# Fitting a minibinder to a Carnobacteriaceae post-transcriptional regulator

The site on this post-transcriptional regulator from Carnobacteriaceae posed a problem of mixed chemistry. Its largely helical surface set aromatic and aliphatic side chains among charged and polar ones, so a binder had to cover greasy patches without stranding groups that need water or a hydrogen-bond partner. All structures and binding outcomes here were computed, and none was measured.

Target sequence: MANDSTPLFEKLEPWLNLKIQEFHTLGYQQITKEDLWHYLIYFSWKKAIPKHYYQQIRQVMTLTPNDYLDFASVEALISPASSLDDMDLKSLF

Starting binder, 93 residues: MAKKEEEDDEILTALEKILTARLSSISDSDPEGTLKALKELRELLEKRRAAQKGSPSSGGDSNLPEWLTKFLKAIDLYIEDLEDYIKEEKRKR

Folding the sequences together gives this model.
């Protein structure tokens, strides 16, 4: 079940906008606000969403590109898209 | 007229840098320090808002950039949540 957390997204969106600006300034223009939201919901907060707003904001504002990229790398390895990586390079010959 | 748009861009850039630096260094062990920084930031943004409204060309509340309005609301919520947390820690029921 996808995003049932729409009211939470709206409360955190101003902070996500600032964080994504930081990522883009550091050279990670390919990462979107929706990518960060996906990371928060399906990885950082998989077990529980922080109860208090200040805790939620702190996690958004301390998120680094390395944290996100580590998650994205693991997700790519375990997803069905790994069959594209299994595409036989020898068939190019 | 172009000067106003350049000032808004400069404010957005400065806001991003200030918030990134201050909020990235915030820890759970210093909630009073975080609260002080947020109140100072709110005062800075409110002074900027008042300067824009004090212009004779300012016609109404809808003249403010939408990002500033949303962000000030988010700061108020952050401050409220953090004040409640601090009060609860001091009472220790």
């Amino acid at each position: 079940m996808a995003n049932d957390s729409t009211p939470l997204f709206e409360k955190l969106e101003p902070w996500l906008n600032l964080k994504i600006q930081e990522f883009h300034t550091l050279g990670y223009q390919q990462i979107t606000k929706e990518d960060l939201w996906h990371y928060l919901i399906y990885f950082s907060w998989k077990k529980a969403i922080p109860k208090h707003y200040y805790q939620q904001i702190r996690q958004v504002m301390t998120l680094t590109p390395n944290d996100y990229l580590d998650f994205a790398s693991v997700e790519a390895l375990i997803s069905p898209a790994s069959s594209l990586d299994d595409m036989d390079l020898k068939s190019l010959f | 007229m172009a000067k106003k748009e350049e000032e808004d861009d400069e404010i957005l850039t400065a806001l991003e840098k200030i918030l990134t630096a201050r909020l990235s260094s915030i820890s759970d062990s210093d909630p009073e320090g975080t609260l002080k920084a947020l109140k100072e930031l709110r005062e800075l943004l409110e002074k900027r808002r008042a300067a824009q409204k004090g212009s004779p060309s300012s016609g109404g509340d809808s003249n403010l950039p939408e990002w500033l309005t949303k962000f000030l609301k988010a700061i108020d919520l952050y401050i409220e949540d953090l004040e409640d947390y601090i009060k609860e820690e001091k009472r220790k029921r």

Each round mutated the working design, the best binder so far, and only improvements were carried forward.

## 1. Glu16Gln and Leu19Ile

Computationally, the binder carrying Glu16Gln and Leu19Ile bound more favorably than the start, and it became the working design. In helix 1, Gln16 stayed against target Gln21 and reached Leu18, but lost glutamate's hydrogen bond to the Glu22 backbone. Ile19 still touched target Leu18. Removing a charge near acidic Glu22 may have helped, although neither mutation was tested alone.

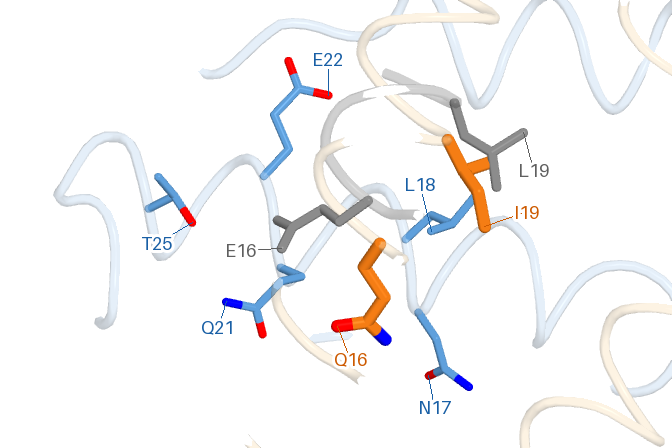
Glu16Gln and Leu19Ile near target Leu18, Gln21 and Glu22, with old side chains gray, new ones orange and target residues blue. Only one of the repeated predictions is pictured each time, with dashes for its possible hydrogen bonds; the discussion ignores those that don't recur across predictions.

## 2. Ala74Pro

The Ala74Pro variant was predicted to bind more loosely than the working design. Like alanine, proline lay against target Pro14 and Trp15. It lacks a backbone amide hydrogen, however, and probably disturbed the binder's helix 3.

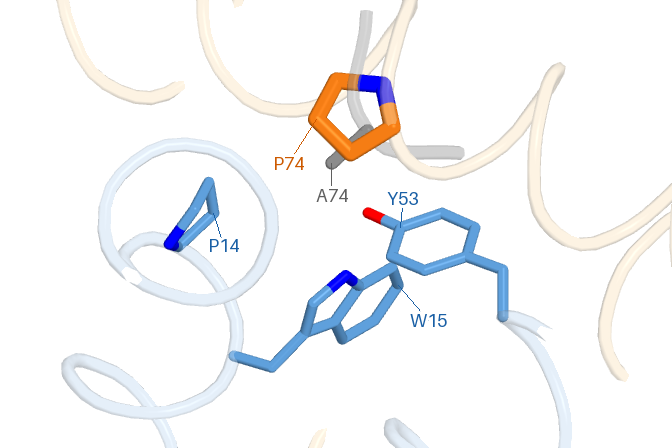
Ala74Pro beside target Pro14 and Trp15.

## 3. Ile75Pro and Tyr78Leu

Introduced together, Ile75Pro and Tyr78Leu produced a predicted loss in binding. Pro75 only grazed target Trp15, against which isoleucine had rested. Leu78 retained tyrosine's target partners, Trp15, Tyr54 and Ile57, and added Tyr53, which binder Leu77 released. Either a proline within helix 3 or the missing aromatic ring could have been responsible.

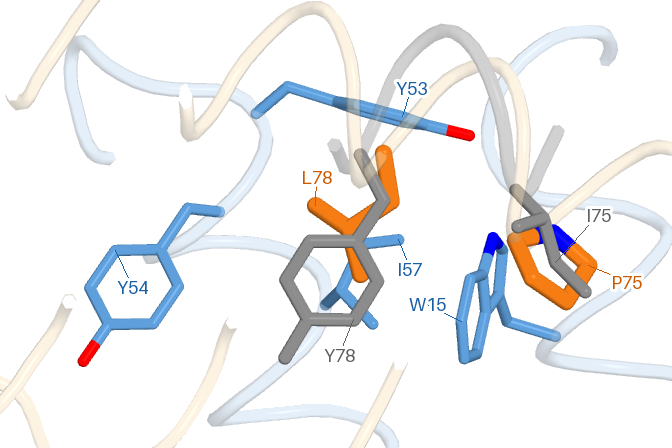
Ile75Pro and Tyr78Leu near target Trp15, Tyr53, Tyr54 and Ile57.

## 4. Tyr78Gln

With Tyr78Gln introduced, computed affinity fell. Glutamine reached the same target residues as tyrosine, plus Tyr53, but a flexible polar amide presumably covered this hydrophobic patch less well than a flat ring.

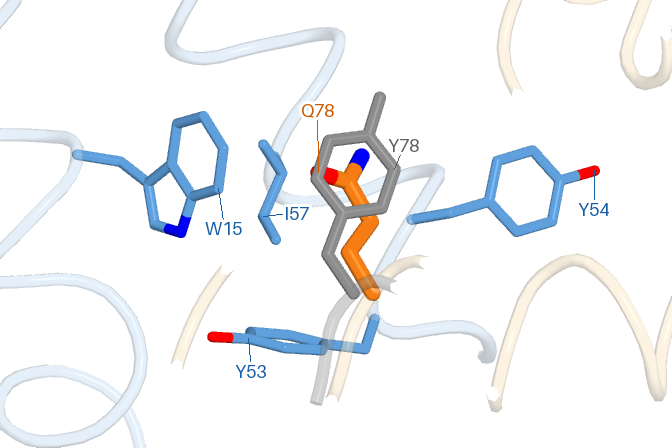
Tyr78Gln among target Trp15, Tyr53, Tyr54 and Ile57.

## 5. Asp81Trp and Leu82Trp

Computationally, the binder carrying Asp81Trp and Leu82Trp bound far less favorably than the working design, and could not be placed reliably on the target. Asp81, in helix 3, had hydrogen-bonded to the backbone of target Tyr53 and Tyr54, while Leu82 had leaned on Tyr54. Two bulky indoles probably sacrificed those bonds and crowded the site.

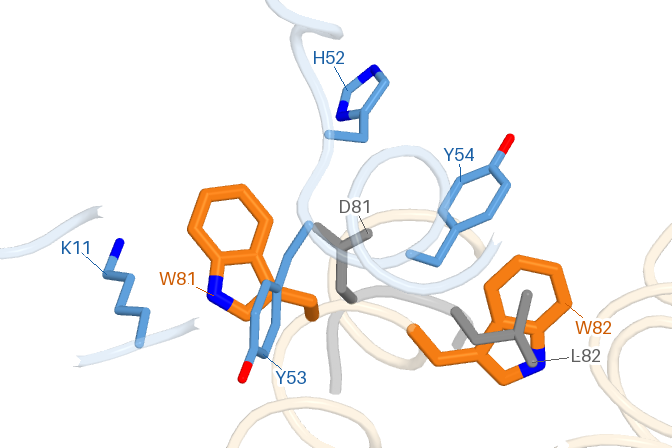
Asp81Trp and Leu82Trp near target His52, Tyr53 and Tyr54.

## 6. Thr34Gln, Ser62Gln and Phe71Met

The variant with Thr34Gln, Ser62Gln and Phe71Met was predicted to bind more tightly, and all three entered the working design. Gln34, in helix 2, reached target Arg58, whereas threonine had lacked a consistent partner. Loop position 62 had no lasting target contact before or after. Met71, in helix 3, kept phenylalanine's contacts with target Pro14, Trp15 and Leu18, perhaps molding to them more easily. The individual contributions remained unresolved.

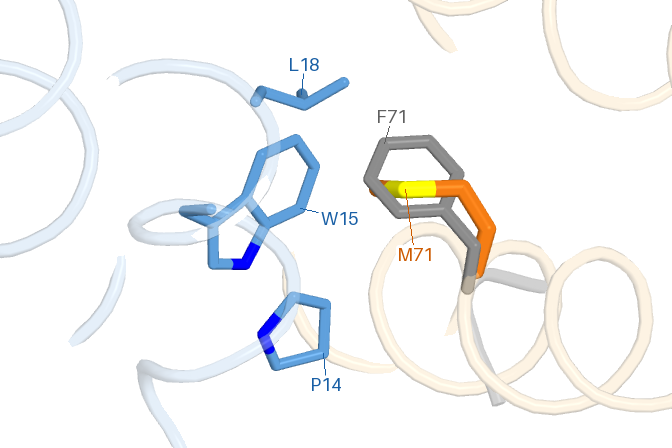
Phe71Met beside target Pro14, Trp15 and Leu18.

## 7. Tyr78Asp

Introduced into the working design, Tyr78Asp produced a large predicted loss in binding. Aspartate touched target Tyr53 and hydrogen-bonded to the Tyr54 backbone, but abandoned Trp15 and Ile57. The binder shifted, with Ile19 leaving target Leu18 and Ala74 leaving target Pro14. A short, charged side chain apparently could not anchor this hydrophobic patch.

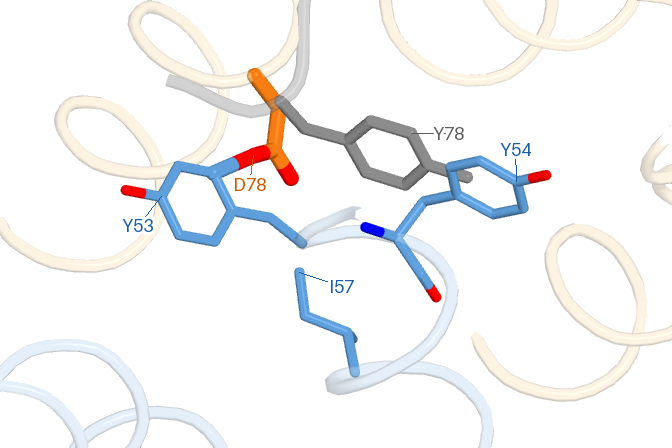
Tyr78Asp near target Tyr53, Tyr54 and Ile57, with the old binder superposed on the new pose.

## 8. Leu23Met

With Leu23Met introduced, predicted affinity held steady. This helix 1 position kept its backbone hydrogen bond to target Arg58 and traded contact with Trp15 for Met61. One hydrophobic contact seemed to be worth about as much as the other, and leucine stayed.

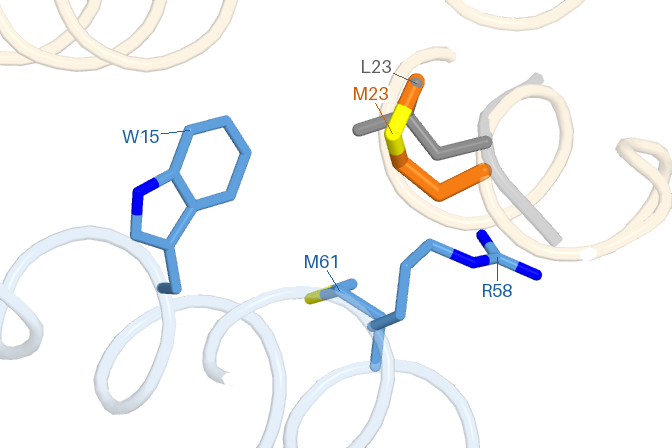
Leu23Met near target Trp15, Arg58 and Met61.

## 9. Gln16Phe, Trp67Tyr and Leu77Ala

Computationally, the binder carrying Gln16Phe, Trp67Tyr and Leu77Ala bound comparably to the working design. Phe16 still met target Leu18 and Gln21, position 67 merely brushed Leu18 with either ring, and Ala77 preserved contact with Tyr53. Unless their effects canceled, these positions appeared undemanding.

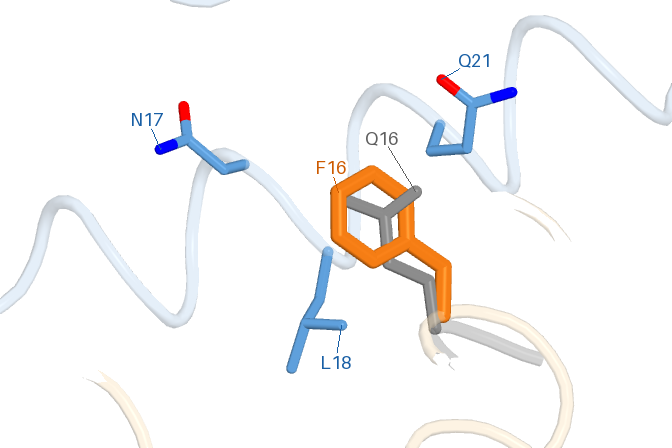
Gln16Phe beside target Asn17, Leu18 and Gln21.

## 10. Tyr78Trp

The Tyr78Trp variant was predicted to bind more loosely. Tryptophan retained target Trp15, Tyr54 and Ile57, so the contacts alone did not explain the loss. Alongside the earlier substitutions, the result suggested that tyrosine's particular shape mattered beyond its aromatic character.

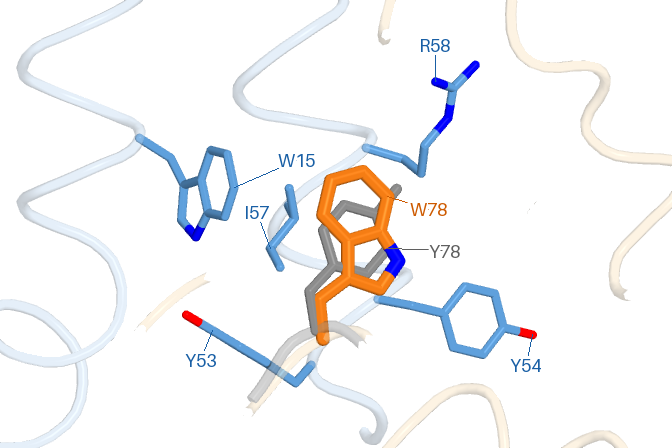
Tyr78Trp among target Trp15, Tyr53, Tyr54, Ile57 and Arg58.

## 11. Asp28Glu

Introduced into the working design, Asp28Glu produced a loss in modelled binding. Both acids formed a salt bridge from helix 1 to target Arg58, leaving no obvious cause. Glutamate's extra methylene may have made the pairing more costly to hold in place.

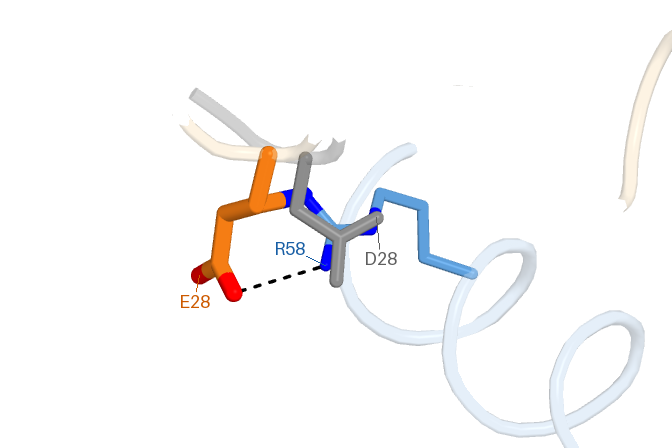
Asp28Glu beside target Arg58.

## 12. Asp81Met

With Asp81Met introduced, predicted affinity fell sharply, and no dependable binding orientation emerged. Methionine could not reproduce aspartate's hydrogen bonds to the backbone of target Tyr53 and Tyr54. Backbone amides at the start of a helix lack partners within it, and the binder's aspartate had probably capped them.

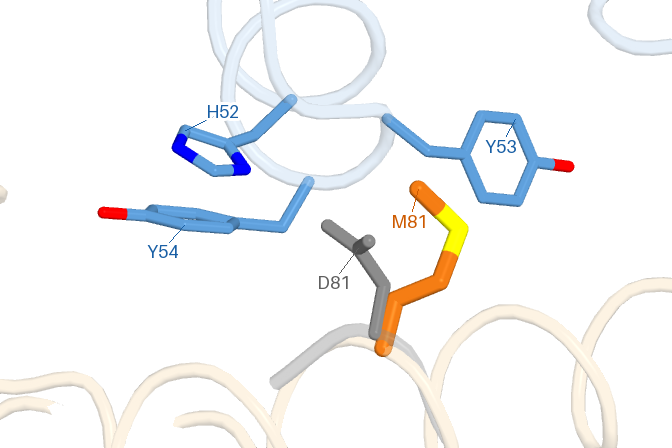
Asp81Met near target His52, Tyr53 and Tyr54, with the variant superposed on the earlier design's pose.

## 13. Met71Gly

Computationally, the binder carrying Met71Gly bound far less favorably than the working design. Methionine had covered target Pro14, Trp15 and Leu18, whereas glycine maintained no contact. Removing the side chain probably left this nonpolar surface uncovered and may also have loosened helix 3.

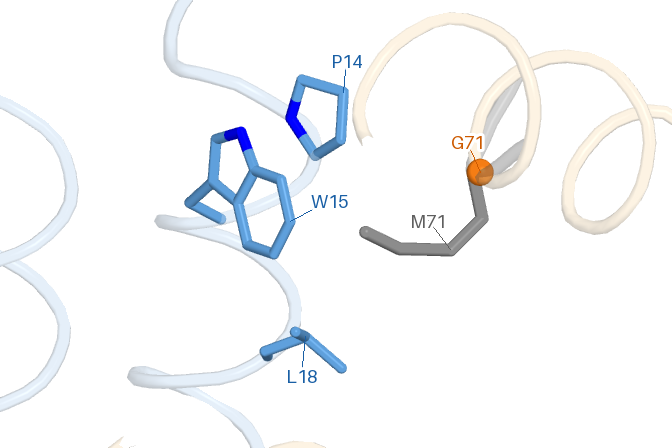
Met71Gly near target Pro14, Trp15 and Leu18.

## 14. Ser27Val

The Ser27Val variant was predicted to bind more tightly and became the working design. Serine, in helix 1, had only skimmed target Arg58. Valine nestled against Arg58 and Met61, and its backbone took over the hydrogen bond to Arg58 from binder Leu23. Binder Pro31 also gained contact with target Tyr54. Valine's methyl groups plausibly suited methionine and the aliphatic stem of arginine better than a hydroxyl had.

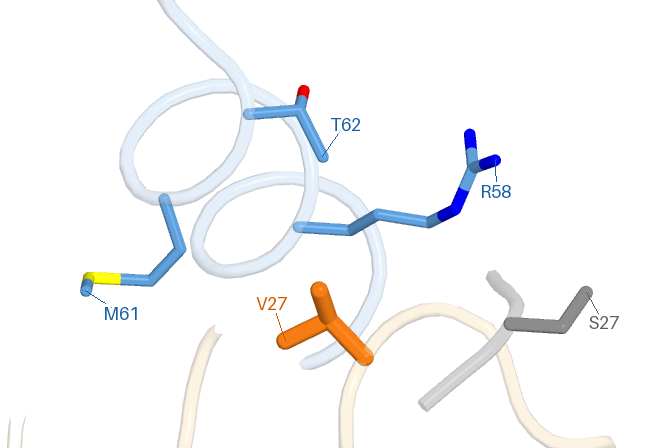
Ser27Val near target Arg58, Met61 and Thr62, with the old binder superposed on the new pose.

## 15. Met71Trp and Ala74Val

Introduced together, Met71Trp and Ala74Val produced a predicted loss in binding. Trp71 touched target Pro14 as well as Trp15 and Leu18, and Val74 kept alanine's partners. In helix 1, however, Gln16 lost target Leu18 and Leu23 lost target Met61. The added bulk may have eased that helix away, or branched valine may have suited helix 3 poorly.

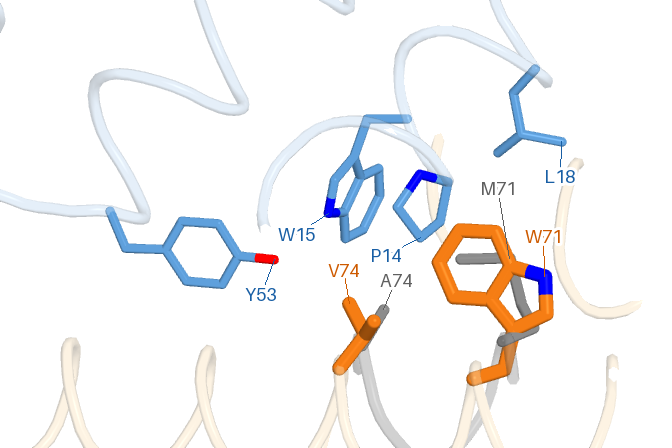
Met71Trp and Ala74Val beside target Pro14, Trp15 and Leu18.

## 16. Pro31Arg and Ala74Asn

With Pro31Arg and Ala74Asn introduced, computed affinity fell. Arg31, in helix 2, kept proline's contact with target Tyr54 and added a hydrogen bond to it, while Asn74 remained against target Pro14 and Trp15. Asparagine's weak helix preference or a new positive charge near target Arg58 might have outweighed that bond.

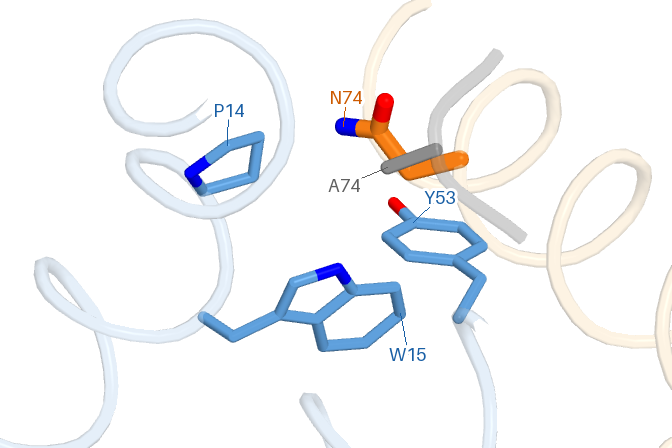
Ala74Asn near target Pro14, Trp15 and Tyr53.

## 17. Gln16Arg and Ala74His

Computationally, the binder carrying Gln16Arg and Ala74His bound comparably to the working design. Arg16 kept target Leu18 and regained Gln21. His74 retained target Pro14 and Trp15, reached Lys11 and hydrogen-bonded to the Glu10 backbone. Position 74 could therefore accommodate a larger residue, although the new polar interactions may only have repaid the cost of displacing water.

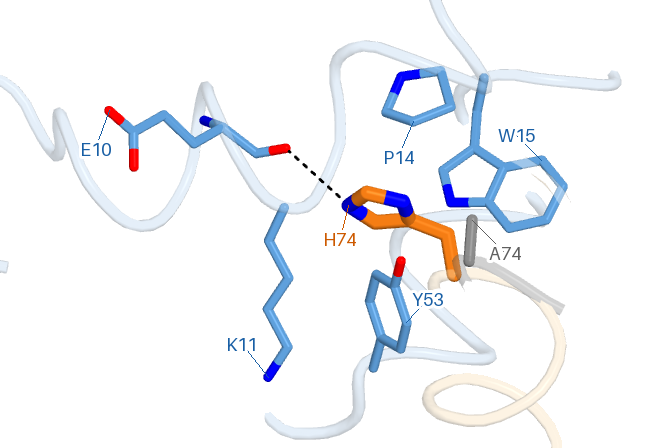
Ala74His among target Glu10, Lys11, Pro14 and Trp15.

## 18. Ser24Asp and Asp81Met

The variant with Ser24Asp and Asp81Met was predicted to bind far more loosely, and its position on the target was uncertain. Ser24 had scarcely reached target Met61, whereas Asp81 had bonded to the backbone of target Tyr53 and Tyr54. Asp81Met alone had been similarly damaging, so it probably sufficed to explain the loss.

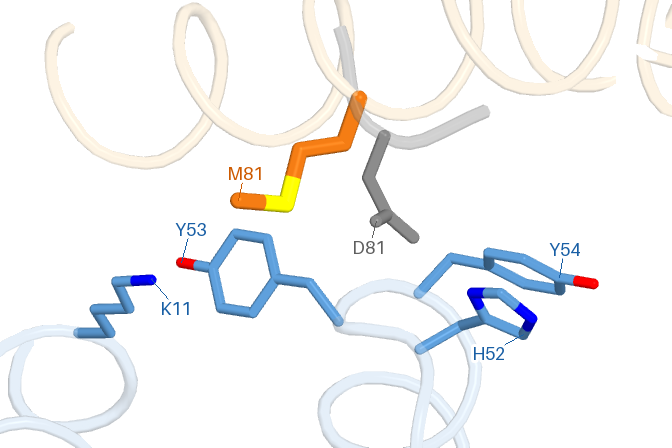
Asp81Met near target Lys11, His52, Tyr53 and Tyr54.

## 19. Pro31Leu, Leu77Ala and Asp81Ser

Introduced together, Pro31Leu, Leu77Ala and Asp81Ser produced no net change in predicted binding. Leu31 maintained contact with target Tyr54, and Ala77 with target Tyr53. Ser81 lost target His52 but preserved the hydrogen bonds to the Tyr53 and Tyr54 backbone. Since methionine and tryptophan had accompanied large losses here, a short hydrogen-bonding side chain seemed more important than the negative charge.

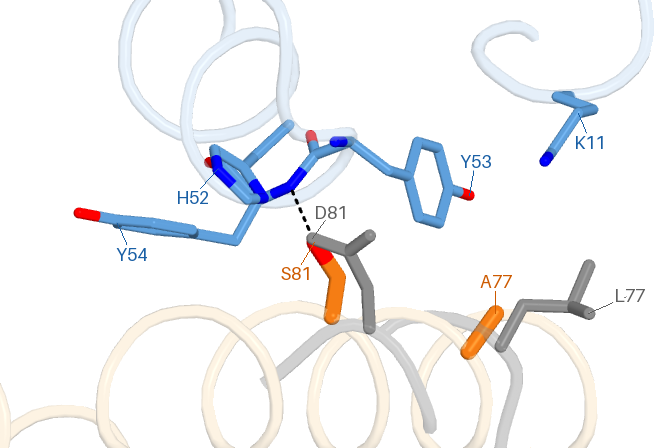
Asp81Ser and Leu77Ala near target Lys11, His52, Tyr53 and Tyr54.

## What the predictions favored at this site

The best design overall came from round 14 and carried Glu16Gln, Leu19Ile, Ser27Val, Thr34Gln, Ser62Gln and Phe71Met. It was predicted to bind far better than the start, with a confidently modelled interface.

Final binder: MAKKEEEDDEILTALQKIITARLSSIVDSDPEGQLKALKELRELLEKRRAAQKGSPSSGGDQNLPEWLTKMLKAIDLYIEDLEDYIKEEKRKR

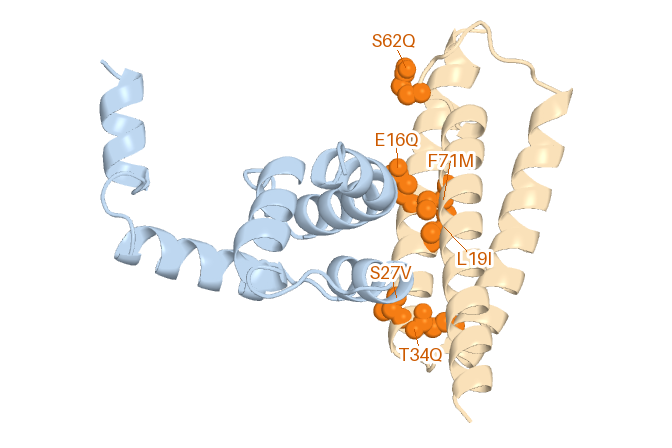
The final complex, with the target pale blue, the binder pale orange and side chains that differ from the start as orange spheres.

Helix 3 carried much of the interface. The predictions favored tyrosine at binder position 78, against target Trp15, Tyr54 and Ile57, and a hydrophobic side chain such as methionine at 71, over target Trp15 and Leu18. Position 81 called for a short hydrogen-bonding residue, aspartate or apparently serine, facing the backbone of target Tyr53 and Tyr54. Alanine sufficed at 74, while binder Leu82 and Tyr85 flanked target Tyr54.

In helix 1, the predictions favored valine over serine at 27, against target Arg58 and Met61, and aspartate over glutamate at 28 for the Arg58 salt bridge. Position 23 accepted leucine or methionine, and binder positions 16 and 77 appeared permissive in combined mutations.

The largest predicted losses argued against bulky hydrophobic residues at 81, aspartate at 78 and glycine at 71, and proline within helix 3 was also disfavored. Additional contacts were no guarantee of better predicted binding, which seemed to depend more on matching each side chain's shape and polarity to the surface beneath it.